# Mutating a nanobody against a Nostocales response regulator

The target is a Nostocales response regulator with a CheY-like receiver domain and a winged-helix DNA-binding domain.

Target sequence, possibly just one domain: MKILLIEPELSELSDKNNFFQWLENNGFTVSVAENTSAAIYKAKSELPDLIICNIVEVELDNYYLPKALCEFPTTAIIPLIFAIDKMTQANIRKTMEMGADDCISQSCTEKELLNAIAIRLDRLAFIRQWCTIQASENRFG

Starting nanobody, numbered sequentially along the chain: QVQLVESGGGLVQVGGSLRLSCVVSGSLFFIMSVGWYRQAPGKRREMVADIFWVGGTLYAGSVKGRFTISRDNAKKTSYLQMNNVKPEDTGVYYCRLFFVEEYWGQGTQVTVSS

Backbone model:
């Protein structure tokens, strides 16, 4: 199972959390992108199962990643989690309005990160399986 | 590396009950969906029941109300409780772990006799 982790090239952010290490220790294959352009390229070429965006501040001008992912069905279905520093009502609203599927704290625990991932992937697995069952039962497509 | 071992198959009389078990070894069990599939002679393998991490269950229409899928995460085990079995329930029952990749067990035979 592959996760695309987007971390801006800031050494200070890498000191705040251990997302990469936590994900690898739990059996995920982790691909890292250092900016949004690299993230879009890797999302299209590698088709990760989930994307985590570790942004420092929530700014509307930096929201083109969700829009770019939605341009193609193959990347539009990939769950997108934003990890943000300040969990204020305004920052959460901006993050969700950009098109994120979930928003978590950069200061979250390993358990909180893994649970957020599990919930997003579980919902997608349910939907995919339900659609497969409906297609096979209908036979008239 | 993930491995699945089914058990609990055998002969059961029409209207009887049987409980199948699937023991899983490997990482990521807590985030993978668990399913049971069956294959009767001369038929395609068909879905029986699925259980998802956070609480969704799906059942084939032919078994709904008679079969119950469950999971015990501490034992890394899924169960299929088969009640009020019918002749059409005869077949090889396979445990499936699925997510992006899928893993199958060897299958366990269930034979419903009149």
């Amino acid at each position: 199972m592959k996760i695309l982790l987007i971390e801006p090239e800031l050494s200070e952010l890498s000191d705040k959390n251990n997302f990469f290490q936590w994900l690898e220790n739990n059996g995920f294959t982790v691909s890292v992108a250092e900016n949004t352009s690299a993230a879009i390229y890797k999302a299209k070429s590698e088709l990760p199962d989930l994307i985590i965006c570790n942004i420092v501040e929530v700014e509307l001008d930096n929201y083109y990643l969700p829009k770019a992912l939605c341009e193609f069905p193959t990347t539009a279905i990939i769950p997108l989690i934003f990890a943000i520093d300040k969990m204020t009502q305004a920052n959460i609203r901006k993050t969700m309005e950009m098109g994120a599927d979930d928003c978590i704290s950069q200061s979250c625990t390993e358990k909180e990160l893994l649970n957020a991932i599990a919930i997003r992937l579980d919902r997608l697995a349910f939907i995919r399986q339900w659609c497969t069952i409906q297609a096979s039962e209908n036979r008239f497509g | 590396q993930v491995q699945l071992v089914e058990s609990g198959g055998g002969l059961v009389q029409v209207g009887g009950s049987l409980r199948l078990s699937c023991v899983v070894s490997g990482s990521l069990f807590f985030i993978m969906s668990v399913g049971w599939y069956r294959q009767a002679p001369g038929k395609r393998r068909e879905m029986v029941a699925d259980i998802f991490w956070v609480g969704g269950t799906l059942y084939a229409g032919s078994v709904k109300g008679r079969f119950t899928i469950s999971r015990d995460n501490a034992k890394k085990t899924s169960y299929l409780q088969m009640n009020n079995v019918k002749p059409e329930d005869t077949g090889v029952y396979y445990c499936r772990l699925f997510f992006v990749e899928e893993y199958w067990g060897q299958g366990t035979q269930v034979t419903v006799s009149s």

Every structure and outcome here is a computed prediction, not a laboratory measurement.

## 1. p.Phe52Asn and p.Gly56Ser

Predicted binding after p.Phe52Asn and p.Gly56Ser, both in the binder's CDR2, is reduced. The pair replaces an aromatic ring and a flexible glycine with small polar residues. Neither this design nor the starting one settles into a reliable position on the target, so contacts cannot explain the difference. The starting nanobody remains the baseline, the best design so far.

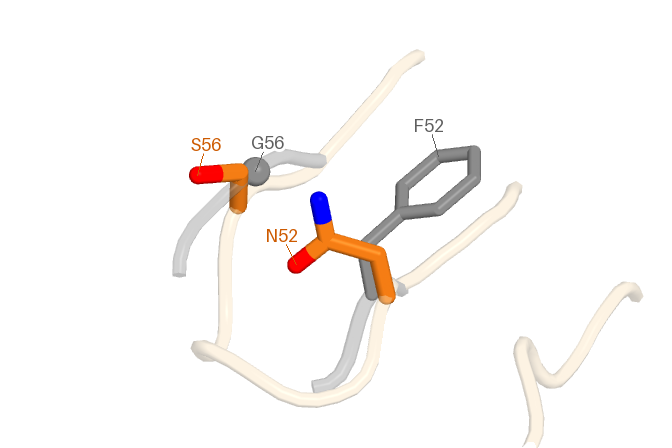
The p.Phe52Asn and p.Gly56Ser sites, with old side chains gray, new ones orange and no target residue (blue elsewhere) near enough to draw. In every panel, a dashed line is a polar contact in that particular model; the text goes by what most predictions agree on, which may be fewer bonds.

## 2. p.Phe52Gln and p.Phe99Tyr

Introducing p.Phe52Gln in CDR2 and p.Phe99Tyr in CDR3 is expected to lower binding. Both add polar groups, which are costly to bury without hydrogen-bond partners. The binder's placement is still uncertain, however, so the cause is unknown. Neither mutation is kept.

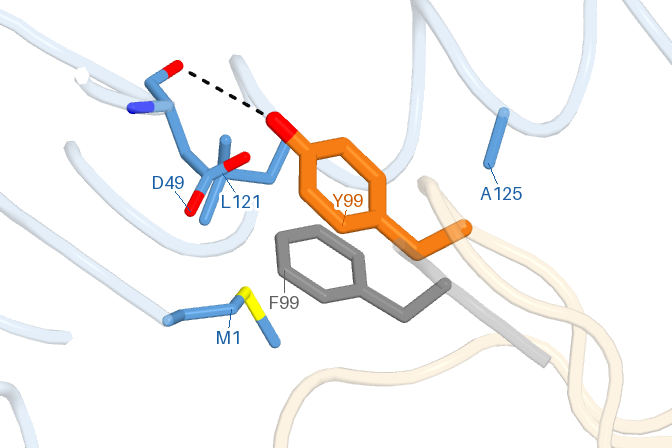
The p.Phe99Tyr site with target Met1, Asp49, Leu121 and Ala125.

## 3. p.Phe52Leu and p.Phe99Leu

Modelled binding with p.Phe52Leu and p.Phe99Leu worsens. Leucine keeps both positions hydrophobic but lacks the broad, flat face of phenylalanine. Ring shape may therefore matter at one or both, although there are no trustworthy contacts to check this against. The baseline stands.

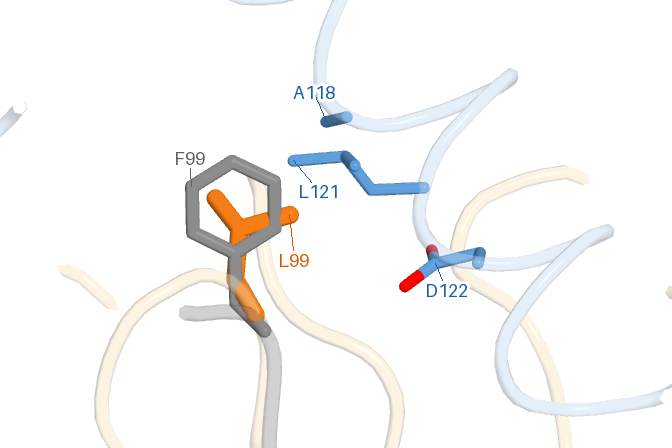
The p.Phe99Leu site with target Ala118, Leu121 and Asp122.

## 4. p.Ser33Asp and p.Phe99Tyr

For the variant with p.Ser33Asp and p.Phe99Tyr, the predicted strength of binding shrinks. It adds a negative charge to CDR1 and a hydroxyl to CDR3, and it too lacks a dependable binding mode. The two effects cannot be separated, and both mutations are dropped.

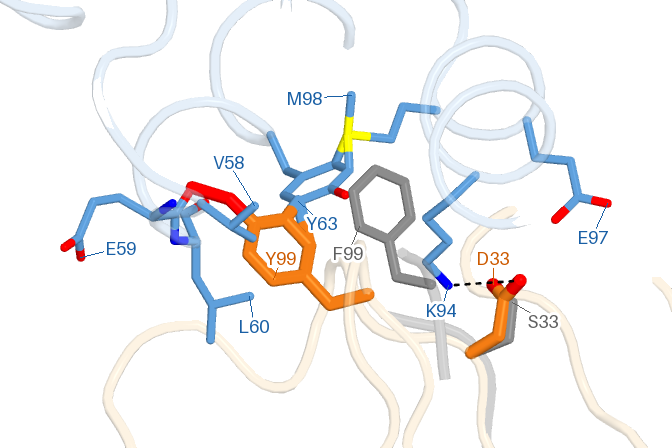
The p.Ser33Asp and p.Phe99Tyr sites with nearby target residues, including Glu59, Tyr63, Lys94 and Glu97.

## 5. p.Ile31Tyr and p.Val54Lys

Together, p.Ile31Tyr in CDR1 and p.Val54Lys in CDR2 increase the binder's predicted affinity. A well-defined complex now emerges. Binder Tyr31 lies against target Leu114, Asn115 and Ala118 and hydrogen-bonds to Asn115, while binder Lys54 makes a backbone hydrogen bond to target Asp122.

Tyrosine plausibly suits this stretch of helix because it offers both a nonpolar face and a polar tip. The Lys54 bond is not a salt bridge, despite the opposite charges. Neither mutation can take sole credit, and both enter the baseline.

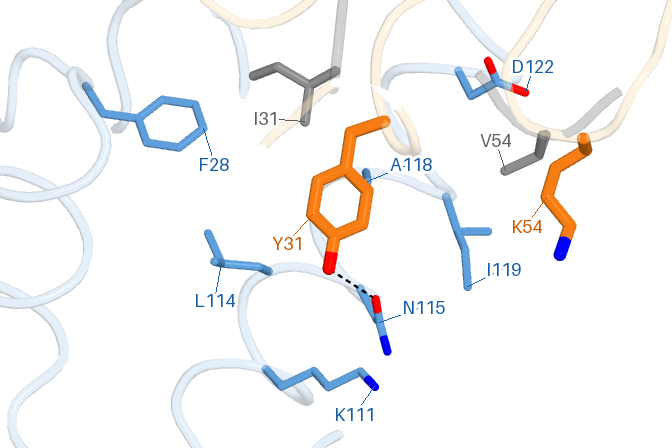
The p.Ile31Tyr and p.Val54Lys sites with target residues including Leu114, Asn115, Ala118 and Asp122.

## 6. p.Tyr31Asn and p.Phe99Tyr

The computed change in binding for p.Tyr31Asn with p.Phe99Tyr is a large decrease. The complex loses its defined arrangement. In the baseline, binder Tyr31 covers target Leu114, Asn115 and Ala118, and binder Phe99 meets target Phe28 and Ala118. Asparagine may be too small to replace the first ring, and a hydroxyl may fit poorly in the nonpolar surroundings of the second. Both are discarded.

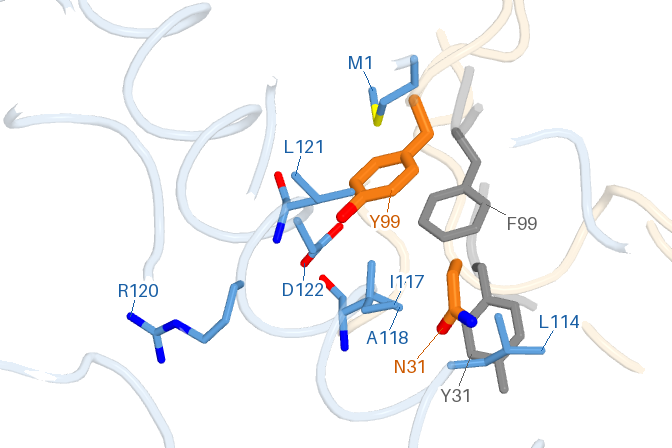
The p.Tyr31Asn and p.Phe99Tyr sites, overlaid on the baseline pose, with target residues including Met1, Leu114, Ala118 and Leu121.

## 7. p.Gly55Tyr

Predicted binding after p.Gly55Tyr in CDR2 is improved. The glycine had no consistent contact, whereas the tyrosine rests on target Ile119, Asp122, Arg123 and Phe126 and makes a backbone hydrogen bond to Asp122. Its ring probably helps by covering helix surface that glycine could not reach.

Elsewhere, binder Met47 gains contact with target Gln129, and binder Val100 meets target Met1, forming a hydrogen bond between their backbones. Binder Trp53 stops packing against target Asp122. Tyr55 is carried forward.

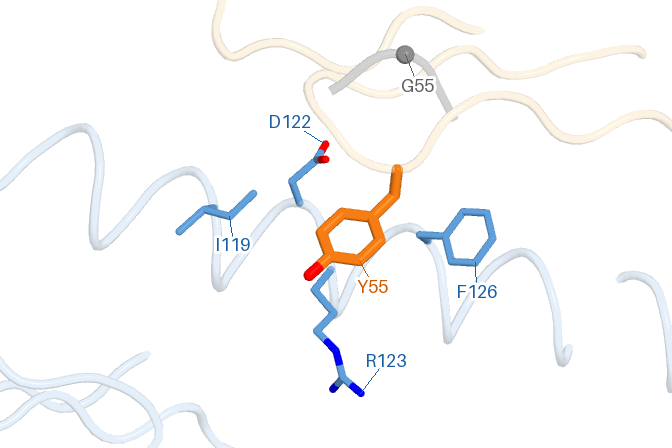
The p.Gly55Tyr site with target Ile119, Asp122, Arg123 and Phe126.

## 8. p.Leu28Ile and p.Phe52Met

Introducing p.Leu28Ile in CDR1 and p.Phe52Met in CDR2 is expected to lower binding sharply. The binder can no longer be placed reliably. In the baseline, its Leu28 only grazes target Asn26, while its Phe52 sits against target Asp122, Ala125 and Phe126. Exchanging that rigid ring for a flexible chain looks the likelier problem, but this pair cannot establish it. The baseline is unchanged.

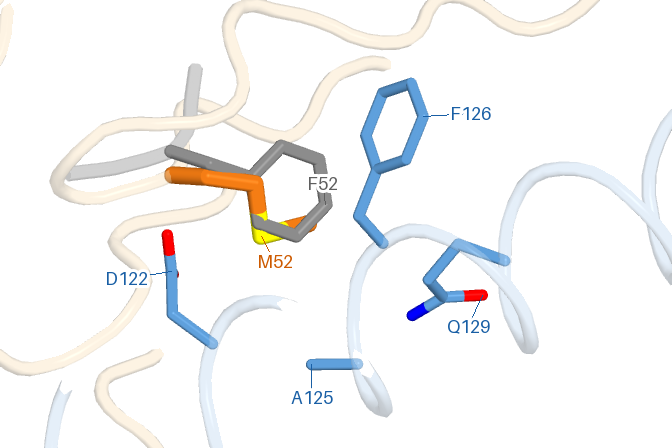
The p.Phe52Met site with target Asp122, Ala125, Phe126 and Gln129.

## 9. p.Tyr31Arg

Modelled binding with p.Tyr31Arg worsens. The arginine just brushes target Ala118, giving up the tyrosine's packing on Leu114 and Asn115 and its hydrogen bond to Asn115. Contact with target Gln129 also passes from binder Met47 to binder Phe52. A long, charged chain seems a poor substitute for a ring on this partly nonpolar patch, so Tyr31 stays.

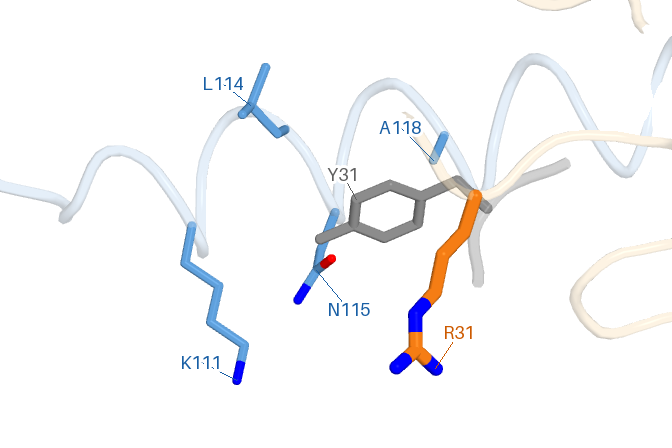
The p.Tyr31Arg site with target Lys111, Leu114, Asn115 and Ala118.

## 10. p.Lys54Tyr and p.Tyr55Asn

For the variant with p.Lys54Tyr and p.Tyr55Asn, the predicted strength of binding shrinks greatly. No dependable pose remains. The original residues both touch target Ile119 and make backbone hydrogen bonds to Asp122, and binder Tyr55 also covers target Arg123 and Phe126. Moving the ring one position evidently does not preserve this arrangement, perhaps because neighboring side chains point in different directions. Neither mutation is retained.

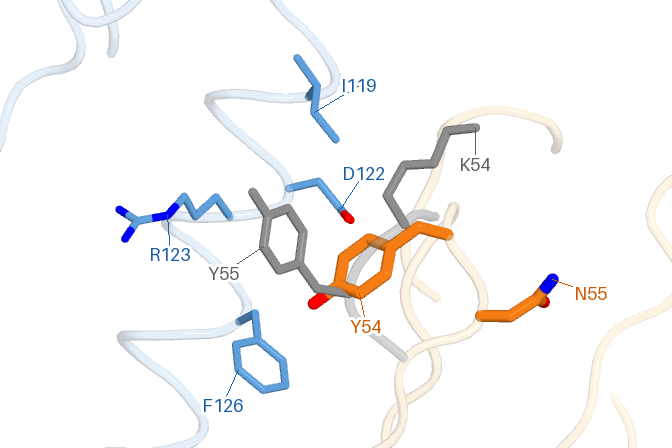
The p.Lys54Tyr and p.Tyr55Asn sites, overlaid on the baseline pose, with target Ile119, Asp122, Arg123 and Phe126.

## 11. p.Tyr55Glu and p.Val100Tyr

Together, p.Tyr55Glu in CDR2 and p.Val100Tyr in CDR3 greatly decrease the binder's predicted affinity. Its placement again becomes uncertain. Glutamate removes the ring and could bring a negative charge close to target Asp122. A bulky tyrosine might crowd the spot where binder Val100 packs against target Met1, Gly27 and Phe28 and bonds to the Met1 backbone. Either could be responsible, and both are set aside.

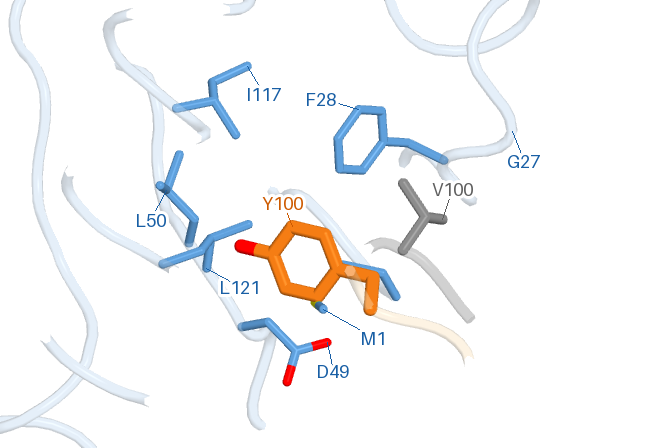
The p.Val100Tyr site, overlaid on the baseline pose, with target residues including Met1, Gly27 and Phe28.

## 12. p.Leu28Ile

The computed change in binding for p.Leu28Ile alone is a decrease. Both side chains merely skim target Asn26, so the local contacts do not explain it. Farther away, binder Gly61 loses a backbone hydrogen bond to target Glu137, and binder Val100 loses its packing on target Met1.

The drop is smaller than in design 8, which suggests that p.Phe52Met added to the damage there. Leu28 is retained.

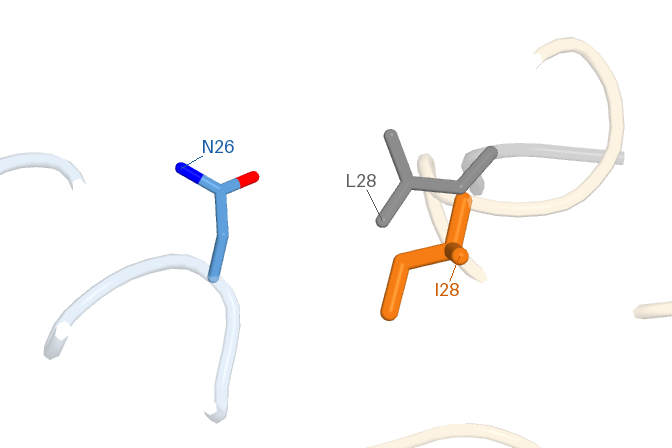
The p.Leu28Ile site with target Asn26.

## 13. p.Thr57Glu

Predicted binding after p.Thr57Glu in CDR2 is essentially unchanged. Neither residue makes lasting contact with the target, so the new charge probably faces solvent. Belonging to a CDR does not by itself put a residue in the interface. The baseline keeps Thr57.

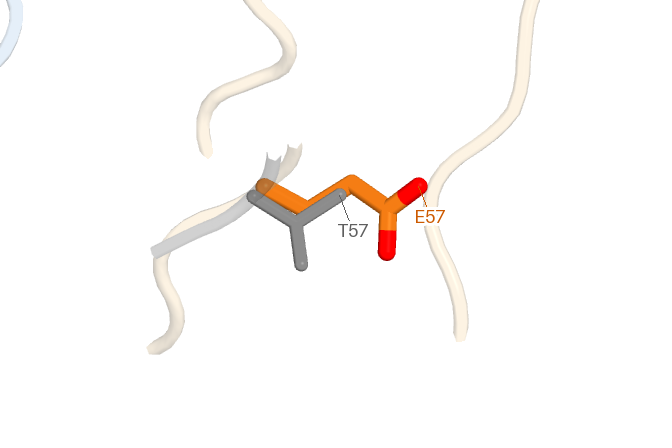
The p.Thr57Glu site, with no target residue near enough to draw.

## 14. p.Ser33Pro and p.Trp53Arg

Introducing p.Ser33Pro in CDR1 and p.Trp53Arg in CDR2 is expected to raise binding. Binder Pro33 packs against target Asp122, where serine had no stable contact, and may also stiffen its loop. Binder Arg53 keeps the tryptophan's contact with target Ala118 and its backbone hydrogen bond to Asp122. It trades packing on Asn115 and Ile119 for a hydrogen bond to Asn115.

Meanwhile, binder Leu28 gains target Gly27 and Phe28, and binder Met32 gains target Leu121. Binder Tyr31 lets go of target Asn115, and binder Tyr37 loses a hydrogen bond to target Gln129. The benefit may come from this wider resettling and cannot be assigned to one mutation. Both join the baseline.

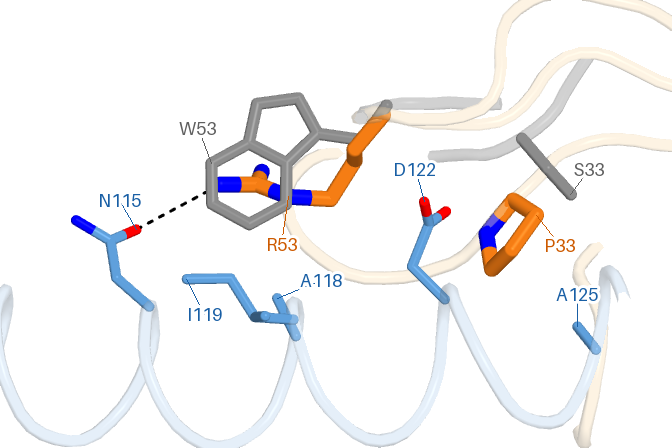
The p.Ser33Pro and p.Trp53Arg sites with target Asn115, Ala118, Ile119, Asp122 and Ala125.

## 15. p.Leu28Ile

Modelled binding with p.Leu28Ile, now on the updated baseline, worsens. Leucine contacts target Gly27 and Phe28, whereas isoleucine contacts Asn26, Phe28 and Leu114. Binder Tyr31 also picks up target Asn115, and binder Met32 picks up Ala118. These added contacts do not account for the decline. Isoleucine branches closer to the backbone, which may shift CDR1 into a less favorable fit. Leu28 stays.

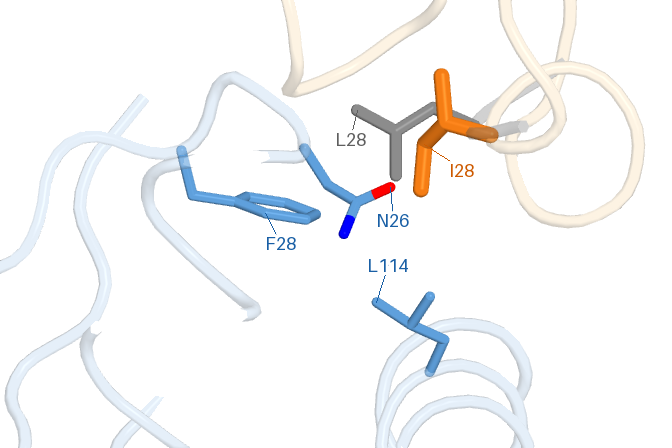
The p.Leu28Ile site with target Asn26, Phe28 and Leu114.

## 16. p.Met32Leu

For the p.Met32Leu variant, the predicted strength of binding grows. This CDR1 methionine packs against target Phe28 and Leu121, while leucine makes only glancing contact with Met1 and Leu121, so direct contacts do not explain the gain. The shorter, less flexible side chain may let neighboring residues sit better. Leu32 enters the baseline.

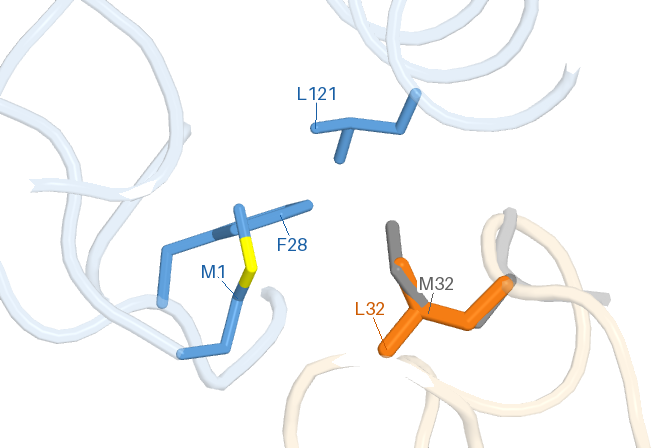
The p.Met32Leu site with target Met1, Phe28 and Leu121.

## 17. p.Leu28Thr

Within the binder, p.Leu28Thr greatly decreases predicted affinity for the target. Leucine now reaches target Met1, Gly27 and Phe28, but threonine keeps only Gly27. It shares isoleucine's early branch and is also smaller and more polar, which probably leaves the nonpolar Met1 and Phe28 poorly covered. The mutation is not kept.

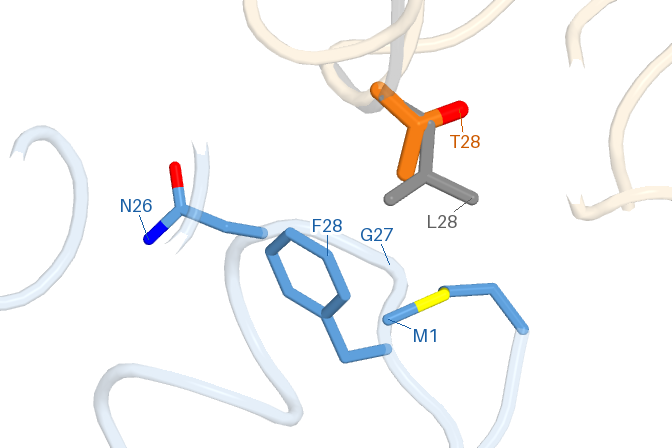
The p.Leu28Thr site with target Met1, Asn26, Gly27 and Phe28.

## The resulting nanobody and what the target favors

The best design overall is design 16, which carries p.Ile31Tyr, p.Met32Leu, p.Ser33Pro, p.Trp53Arg, p.Val54Lys and p.Gly55Tyr. It is predicted to bind far better than the starting nanobody, with a confidently modelled interface.

Final sequence: QVQLVESGGGLVQVGGSLRLSCVVSGSLFFYLPVGWYRQAPGKRREMVADIFRKYGTLYAGSVKGRFTISRDNAKKTSYLQMNNVKPEDTGVYYCRLFFVEEYWGQGTQVTVSS

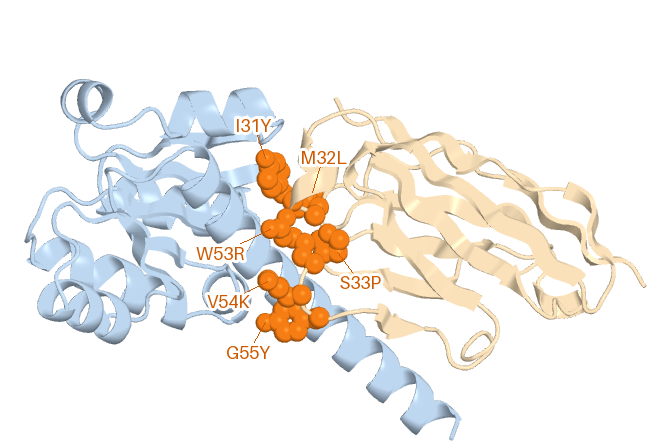
The whole final complex, with the target pale blue, the binder pale orange and the mutated side chains as orange spheres.

The predictions favor a binder that covers the target helix from Leu114 to Ile133, largely with aromatic and aliphatic side chains. Binder Phe52 lies on target Asp122, Ala125, Phe126 and Gln129, and binder Tyr55 covers Asp122, Arg123 and Phe126 while hydrogen-bonding to Arg123. Target Asp122 is a hub, also receiving packing from binder Pro33 and backbone hydrogen bonds from Arg53 and Lys54, residues that were favored as parts of pairs. Farther along, binder Asp50 hydrogen-bonds to target Gln129, and binder Met47, Leu58 and Phe98 extend the packing, though none of these four was varied.

Beside the helix, the surface around target Met1 and Phe28 favors nonpolar partners. The preferred binder residues are leucine at 28 and 32, and tyrosine at 31, whose ring spans target Asn26, Phe28, Leu114 and Ala118. Binder Phe99 pairs its backbone with that of target Met1 and packs against Met1, Asp49, Leu121, Leu124 and Ala125.

In the binder, the predictions argue against isoleucine or threonine at 28 and arginine at 31. Every design replacing Phe52, Tyr55 or Phe99, or enlarging Val100, also fares worse, although each carries a second mutation. The favored course is to preserve those rings and keep position 100 compact.